Interviewer: How does an antibody grip a site where aromatic and aliphatic side chains sit among small polar and charged ones, covering the greasy parts without stranding the polar groups? That is the problem posed by the sulfurtransferase complex subunit TusC.

The target sequence is: MTYSICIISTKSPYRGYSAKEALDTVMTSSSYNISTNLLLMGDGVYQIVAAQSPEQLSRKNLAALFKSLPLYGIEKVYVDETSLTERNLNAEQLLPNHEILTTAQLQTLLNKHNRILSF

The starting antibody Fv is: VH: QVQLVQSGAEVKKPGSSVKVSCKASGYNLSRLNFNWVRQAPGQGLEYLGIIIPLLGLENYNEKFKGRVTITADKSTSTAYMELSSLRSEDTAVYYCARDQPPLGPGEPIDFVWGQGTMVTVSS VL: DVVMTQSPLSLPVTLGQPASISCRSSQSLVQSNGKTNLYWFQQRPGQSPRRLIYQVSNRYSGVPDRFSGSGSGTDFTLKISRVEAEDVGVYYCMQIFNIPLTFGQGTKLEIK

Predicted complex (target, then binder):
Amino acid sequence: MTYSICIISTKSPYRGYSAKEALDTVMTSSSYNISTNLLLMGDGVYQIVAAQSPEQLSRKNLAALFKSLPLYGIEKVYVDETSLTERNLNAEQLLPNHEILTTAQLQTLLNKHNRILSF
Amino acid sequence: QVQLVQSGAEVKKPGSSVKVSCKASGYNLSRLNFNWVRQAPGQGLEYLGIIIPLLGLENYNEKFKGRVTITADKSTSTAYMELSSLRSEDTAVYYCARDQPPLGPGEPIDFVWGQGTMVTVSS
Amino acid sequence: DVVMTQSPLSLPVTLGQPASISCRSSQSLVQSNGKTNLYWFQQRPGQSPRRLIYQVSNRYSGVPDRFSGSGSGTDFTLKISRVEAEDVGVYYCMQIFNIPLTFGQGTKLEIK
């Protein structure tokens, strides 16, 4: 049996635990070789911004978890273009190994998956 | 460490159902997955299915689809396996086995078996 | 489904001698991180299975060092360097690579 799961992560890394929960879910699905894609939307796009300030200490292990995703078979993270534009963010500010998707590309991505989980 | 305690032995009549529970105790229970496996007398291990609560996923061995239902209650850290339309060949010891996916890259899946529940199906 | 095949299915061994059990998977069990999700379990007479070896070659806590695992890709071996009376039982390989999880048929080890 082959499953494919898209995990949508929508929350800021600066508050709460939803970003970590989404990553834990990615690691769980990958442990069973379930095809898994991670999509950042809304405030979730802040999760992949390259941290450059002392407050990075309060974000502690999140950047390390993103850097480890290829070891789980997740070579790149998808990022909603509209969410970046609305927050005045561009590709140069993001951690490597991402792909920015237009609305049409988002729809195509989501249609490929048996299951979609949102955080 | 996480320990698994299963419900007690059951004697059932053909055509009835059985529901076996498997309670996990210990710390760090939120990421547990539960597998169900049975063993008929003198036979090898036969997989029934798994529940992965974080994914909302249940998967069943096709041999048992339509007769087996696996559920979990996160608040009590208890998994259940229900087998319906029982027959004499369903007489077996039923095991739960839990795994916990790795907490980081390169860490192993931790895998532990319960003590087993004997289910006897006879008229 | 990943098919797991064990040999031999019956293994009589003289006390104190080595034993070797083979397991073959129908596909590679290697994850993208390079780890191989092949596991070994021991079931003593009248008991539930207990864990022995994780990811091909690593012993779980409390498992004697006379047990060792090896192999790669699709071909795996469990070895007992010196069989003791308490080692009698059935040994299973299992993959935790894909759902559904699948087992070998079991190898019954007994003292001759």
């Amino acid at each position: 049996m082959t499953y494919s799961i898209c995990i949508i992560s929508t929350k800021s890394p600066y508050r709460g635990y939803s970003a970590k929960e989404a990553l834990d879910t990615v690691m769980t699905s990958s442990s069973y070789n379930i095809s898994t894609n991670l999509l950042l939307m809304g405030d979730g796009v802040y999760q992949i911004v390259a941290a450059q300030s002392p407050e990075q200490l309060s974000r502690k292990n999140l950047a390390a978890l993103f850097k480890s995703l290829p070891l789980y078979g997740i070579e790149k993270v998808y990022v909603d273009e509209t969410s970046l534009t609305e927050r005045n963010l561009n590709a140069e500010q993001l951690l490597p190994n991402h792909e920015i998707l237009t609305t049409a590309q988002l729809q195509t991505l989501l249609n490929k998956h048996n299951r979609i989980l949102s955080f | 460490q996480v320990q698994l305690v299963q419900s007690g032995a059951e004697v059932k009549k053909p055509g009835s159902s059985v529901k076996v529970s498997c309670k996990a105790s210990g710390y760090n229970l939120s990421r547990l997955n539960f597998n169900w496996v049975r063993q008929a007398p003198g036979q090898g291990l036969e997989y029934l299915g798994i529940i992965i609560p974080l994914l909302g996923l249940e998967n069943y061995n096709e041999k048992f689809k339509g007769r087996v239902t696996i559920t979990a209650d996160k608040s009590t850290s208890t998994a259940y396996m229900e087998l319906s339309s029982l027959r004499s060949e369903d007489t077996a010891v039923y095991y739960c086995a839990r795994d916990q996916p790795p907490l980081g890259p390169g860490e192993p899946i931790d895998f532990v078996w319960g003590q087993g529940t004997m289910v006897t199906v006879s008229s | 489904d990943v098919v797991m095949t064990q040999s031999p299915l019956s293994l009589p061994v003289t006390l104190g001698q080595p034993a070797s059990i083979s397991c073959r998977s129908s596909q590679s069990l290697v994850q993208s991180n390079g780890k191989t999700n092949l596991y070994w379990f021991q079931q003593r007479p009248g008991q539930s299975p207990r864990r022995l070896i994780y990811q091909v070659s690593n012993r779980y806590s409390g498992v004697p060092d006379r047990f060792s695992g090896s192999g790669s890709g699709t071909d795996f071996t469990l070895k007992i360097s010196r069989v003791e009376a308490e080692d009698v039982g059935v040994y299973y390989c299992m993959q935790i690579f894909n759902i559904p999880l699948t087992f070998g048929q079991g190898t019954k080890l007994e003292i001759k």

Designer: All structures and binding outcomes here are predictions from modelling, not measurements. H: and L: mark the antibody's heavy and light chains, each numbered sequentially, and unprefixed residues are the target's. Each variant is built on and compared with the template, the best design so far.

Interviewer: What does H:G106L do?

Designer: H:G106, in CDR-H3, has no stable contact with the target. The change is predicted to stabilize the complex and enters the template. Leucine finds no lasting partner either, so contacts don't explain the gain. It may restrict the loop's flexibility.

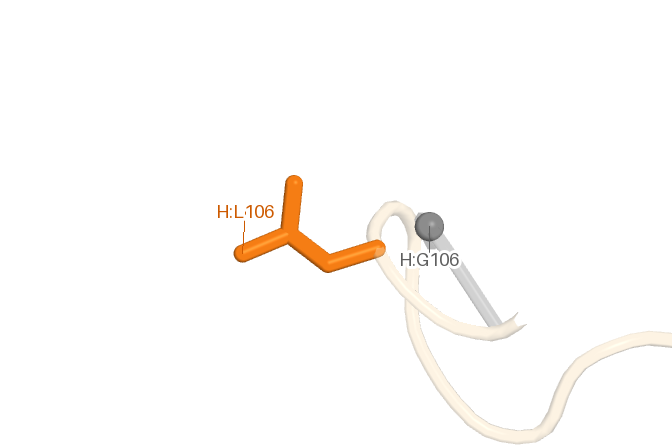
H:G106L, with no target residue near enough to draw; close-ups show old side chains in gray, new ones in orange and target residues in blue. Throughout, dashed lines are the polar contacts of just the one model drawn; only those that persist from model to model count as bonds in the text.

Interviewer: And H:G56R/H:D99S/L:F97L?

Designer: The H:G56 backbone, in CDR-H2, hydrogen-bonds to R115, and H:D99, in CDR-H3, to Y32. In CDR-L3, L:F97 lies against S31, Y32 and N33, sharing a backbone hydrogen bond with N33. This variant is predicted to bind better and becomes the template. Both heavy-chain bonds persist, arginine reaches L117, and leucine touches only N33. L:S32 gains bonds to the Y72 and G73 backbones. Serine may be cheaper to bury than aspartate, but no change can be credited alone.

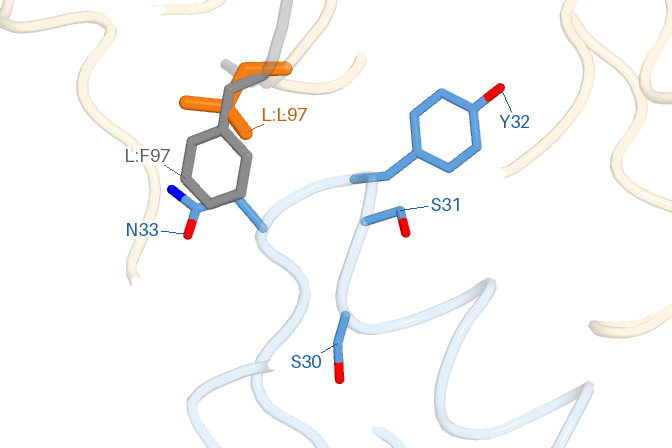
L:F97L beside S30, S31, Y32 and N33.

Interviewer: What about H:I109L?

Designer: H:I109, in CDR-H3, rests on S31 and Y32. The change is expected to hurt, so the template stays. Leucine loses both contacts, and L:L101 leaves Y32. Isoleucine's branching probably fits this spot more closely.

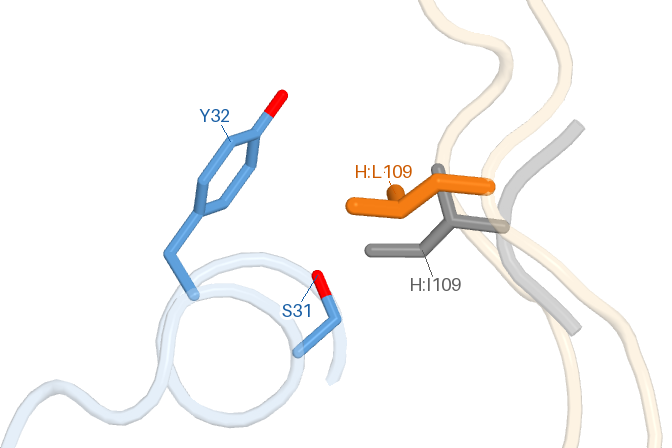
H:I109L beside S31 and Y32.

Interviewer: And L:N98T?

Designer: L:N98, in CDR-L3, hydrogen-bonds to the target's N33. The variant is predicted to bind worse. Threonine only grazes Y32 and is probably too short to replace the amide's bond.

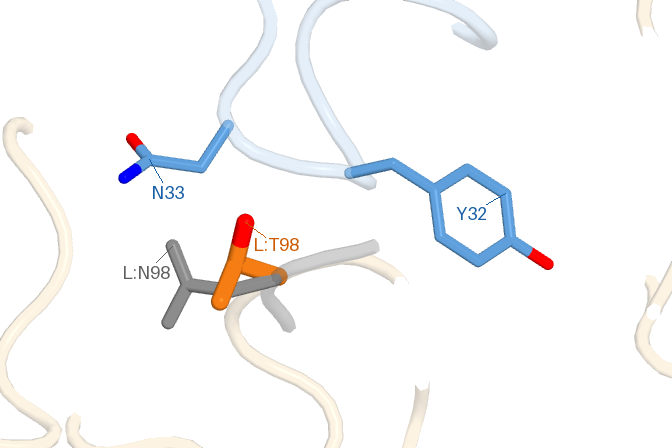
L:N98T beside Y32 and N33.

Interviewer: How does H:L54Y/H:E107G/L:L101Y fare?

Designer: H:L54, in CDR-H2, brushes D24, T25, T28 and L117. H:E107 has no regular partner, and L:L101 leans on Y32. The set is predicted to destabilize the complex greatly. H:Y54 presses on T25, T28 and Y32, while L:Y101 hardly reaches Y32. The antibody shifts, taking H:I50 and H:I52 off Y32, perhaps to accommodate the added bulk.

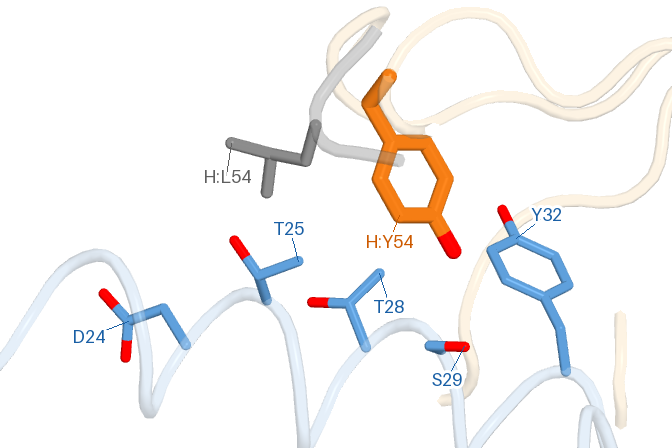
H:L54Y beside D24, T25, T28, S29 and Y32.

Interviewer: What about H:P105Q/H:I109W/L:I99L?

Designer: H:P105, in CDR-H3, covers L71 and Y72, H:I109 meets S31 and Y32, and L:I99 also meets Y32. These changes are expected to hurt. Tryptophan and leucine keep their partners, but glutamine holds only L71. Losing proline's rigid ring may matter, though it isn't isolated here.

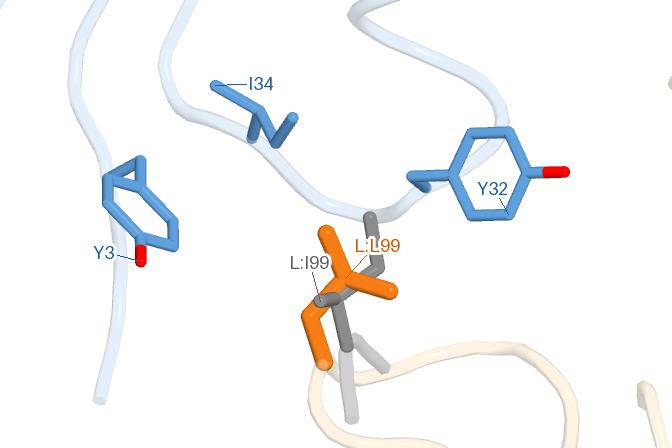
L:I99L beside Y3, Y32 and I34.

Interviewer: And H:L54Y alone?

Designer: The leucine lightly touches L117 and the helix bearing D24, T25 and T28. With tyrosine, the antibody is predicted to bind far worse. It cannot be placed reliably, so its contacts are unknown. This change alone is enough for a large loss, plausibly because the ring lacks room.

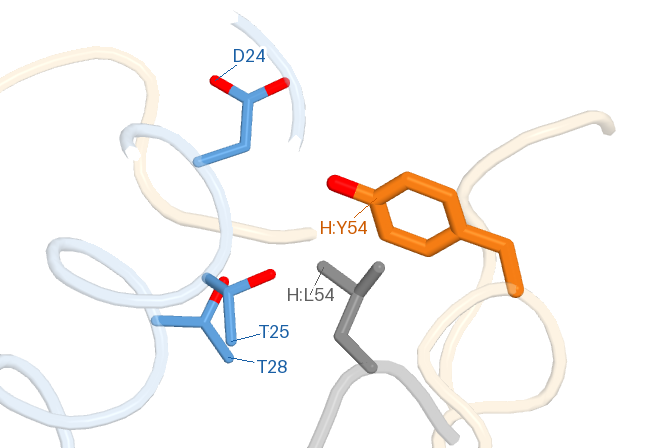
H:L54Y overlaid on the earlier design's pose, beside D24, T25 and T28.

Interviewer: What happens with H:L55I/H:N59R/H:S99T?

Designer: H:L55 sits against I5, T28 and S29. H:N59 touches and hydrogen-bonds to Y3, and H:S99 bonds to Y32. The combination is expected to hurt badly. Isoleucine trades T28 for L117 and adds a backbone bond to R115, threonine keeps the Y32 bond, and arginine touches Y3 without bonding. That lost bond or the extra branching near the backbone could be responsible.

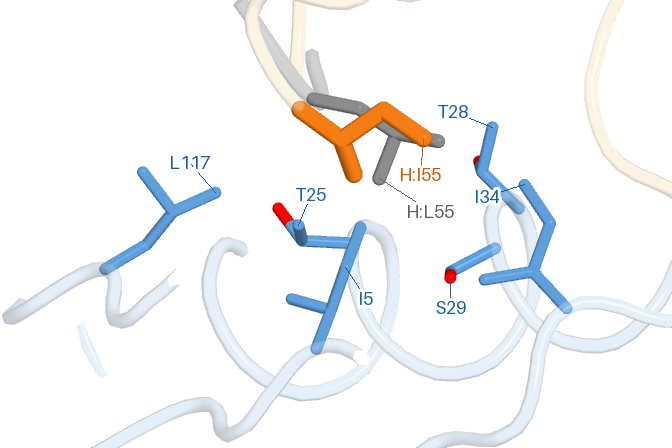
H:L55I beside I5, T25, T28, S29, I34 and L117.

Interviewer: And L:S32K/L:I99V/L:L101I?

Designer: L:S32, in CDR-L1, bonds to the Y72 and G73 backbones, while the two CDR-L3 residues touch Y32. The variant is predicted to bind worse. None of the replacements holds a contact, and H:I109 also leaves Y32, suggesting a looser hydrophobic enclosure around that ring.

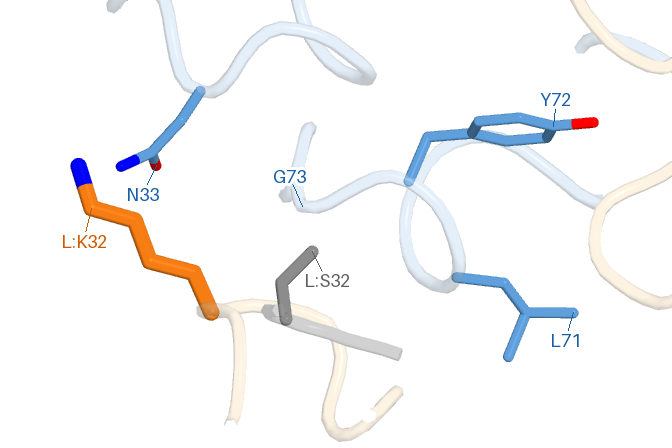
L:S32K beside N33, L71, Y72 and G73.

Interviewer: What of H:L55T/H:I109F/L:I99L?

Designer: H:L55 contacts I5, T28 and S29, both isoleucines contact Y32, and H:I109 also meets S31. These changes are predicted to destabilize the complex severely. Phenylalanine and leucine retain their contacts, with leucine adding I34. Threonine touches just T25 and S29, and H:L57 leaves Y3. Thinner hydrophobic cover from CDR-H2 is a plausible cause.

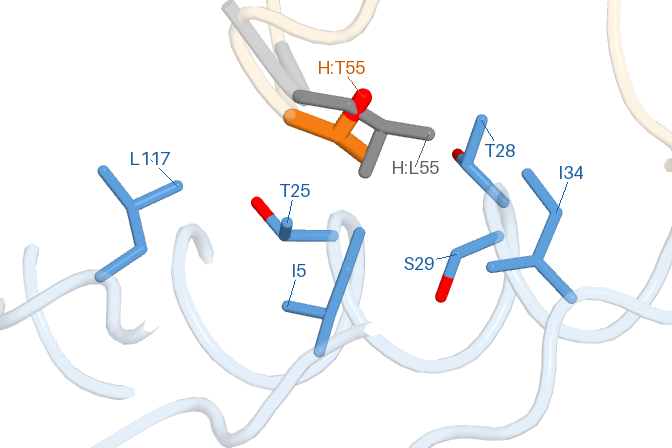
H:L55T beside I5, T25, T28, S29, I34 and L117.

Interviewer: How about H:R56E/L:L97F/L:I99L?

Designer: H:R56 lies on L117 and bonds through its backbone to R115. L:L97 touches N33, and L:I99 touches Y32. The variant is predicted to bind much worse. Glutamate keeps the backbone bond and adds a salt bridge to R115 but loses L117, while both light-chain positions keep their partners. The salt bridge may not repay the lost packing, although L:I99L, present in two earlier losses, could contribute.

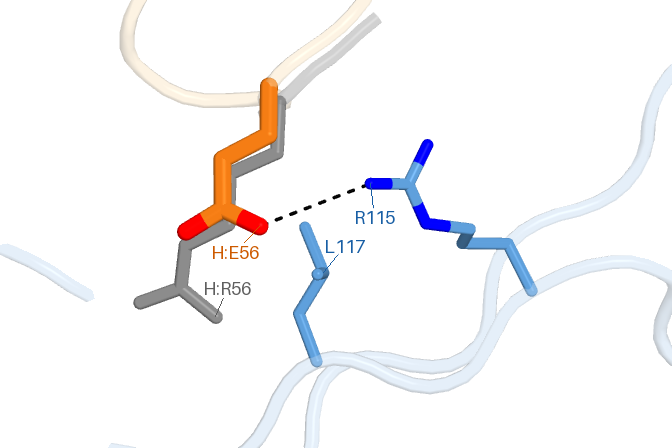
H:R56E beside R115 and L117.

Interviewer: And H:I52T/H:L57D/H:S99Y?

Designer: H:I52 rests against Y32, H:L57 against Y3, and H:S99 bonds to Y32. This set is expected to hurt greatly. No trustworthy arrangement emerges, so I can only infer that polar replacements weaken the packing on both rings, or that the new tyrosine crowds Y32.

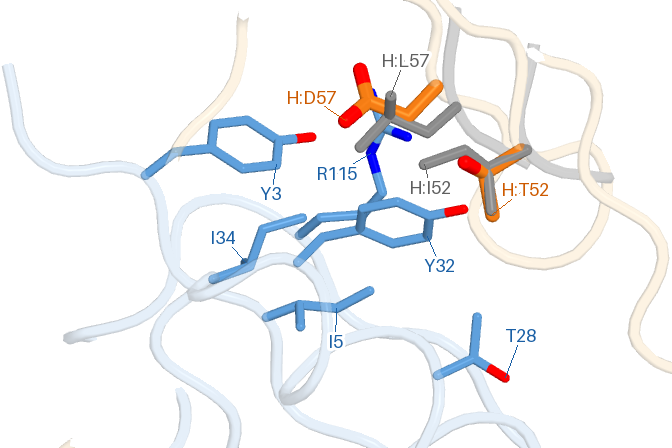
H:L57D and H:I52T beside Y3, I5, T28, Y32, I34 and R115.

Interviewer: What does H:R31N/H:L57M/L:S32R do?

Designer: H:R31, in CDR-H1, lies against D24, H:L57 meets Y3, and L:S32 bonds to the Y72 and G73 backbones. The changes are predicted to destabilize the complex. Methionine keeps Y3 and adds I34, and L:R32 touches G73 and forms a salt bridge with E75, but asparagine scarcely reaches D24. Removing a positive charge near D24 may outweigh those additions.

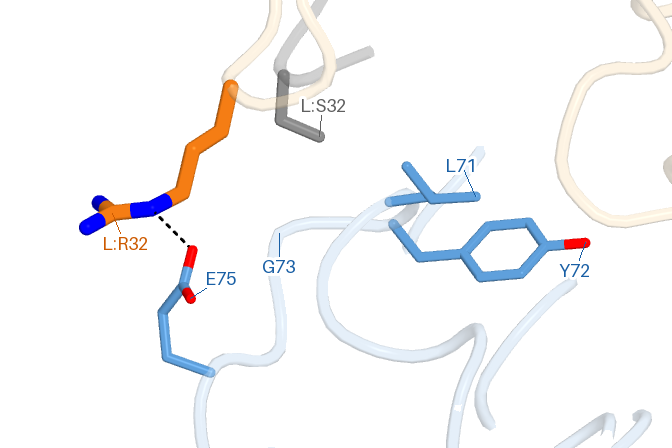
L:S32R beside L71, Y72, G73 and E75.

Interviewer: And H:L55D/H:G104S/L:Q31I?

Designer: H:L55 covers I5, T28 and S29, H:G104 skims Y72, and L:Q31 skims S30 and S31. This variant is predicted to bind far worse. Serine still skims Y72, and isoleucine has no lasting contact. Aspartate touches T25 and bonds to S29 and, through its backbone, R115, but leaves I5 and T28, while H:L57 loses Y3. Burying a charge there probably costs more than the bonds return.

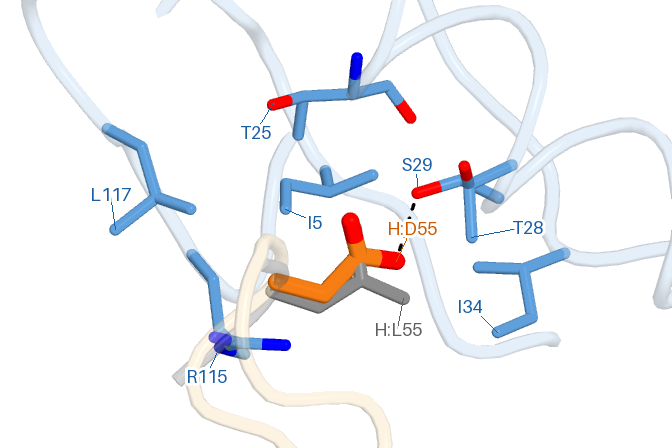
H:L55D beside I5, T25, T28, S29, I34, R115 and L117.

Interviewer: What about H:N33G/H:G104Q/L:L97Y?

Designer: H:N33, in CDR-H1, hydrogen-bonds to Y32, H:G104 grazes Y72, and L:L97 touches the target's N33. The variant is predicted to bind better and becomes the template. Glycine only brushes Y32, and glutamine Y72, while tyrosine both touches and hydrogen-bonds to N33. H:S99 and H:P101 close on Y32, with H:S99 adding a backbone bond. Meanwhile H:I50 leaves Y32, H:L55 leaves I5, and L:S32 loses its Y72 bond. Glycine may let Y32 settle against CDR-H3, and tyrosine's bond may contribute, but their effects aren't separated.

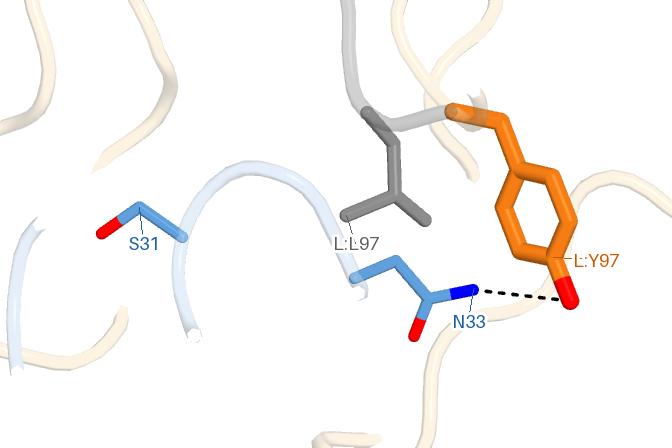
L:L97Y beside S31 and N33.

Interviewer: Which design is best overall?

Designer: That template, which carries H:N33G/H:G56R/H:D99S/H:G104Q/H:G106L/L:F97Y relative to the start. It is predicted to bind far better than the starting antibody, with a confidently modelled interface.

Its sequence is: VH: QVQLVQSGAEVKKPGSSVKVSCKASGYNLSRLGFNWVRQAPGQGLEYLGIIIPLLRLENYNEKFKGRVTITADKSTSTAYMELSSLRSEDTAVYYCARSQPPLQPLEPIDFVWGQGTMVTVSS VL: DVVMTQSPLSLPVTLGQPASISCRSSQSLVQSNGKTNLYWFQQRPGQSPRRLIYQVSNRYSGVPDRFSGSGSGTDFTLKISRVEAEDVGVYYCMQIYNIPLTFGQGTKLEIK

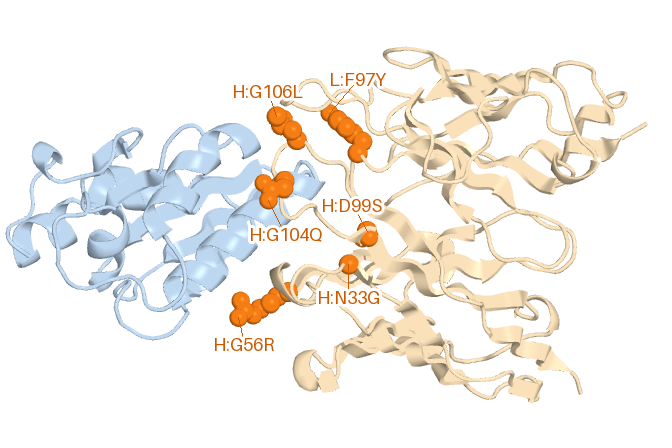
The whole final complex, with the target pale blue, the binder pale orange and side chains that differ from the start as orange spheres.

Interviewer: So what does this target want from a binder?

Designer: The predictions favor enclosing Y32 with compact hydrophobic residues, namely H:I52, H:P101, H:I109 and L:I99, plus a small hydrogen-bonding partner at H:S99. The neighboring N33 suits polar groups with enough reach, from L:Y97 and L:N98. In CDR-H2, they favor the leucines H:L54 and H:L55 against the helix around T28, H:L57 on Y3, and H:R56 across L117 with its backbone bonded to R115. H:R31 forms a salt bridge with D24, and H:P105 covers L71 and Y72. H:L106 is expected to help without a steady contact of its own.

They disfavor tyrosine in place of H:L54, leucine in place of H:I109 and threonine in place of L:N98. Less certainly, since these changes come in groups, they disfavor polar replacements for H:L55 and new salt bridges gained at the expense of existing contacts.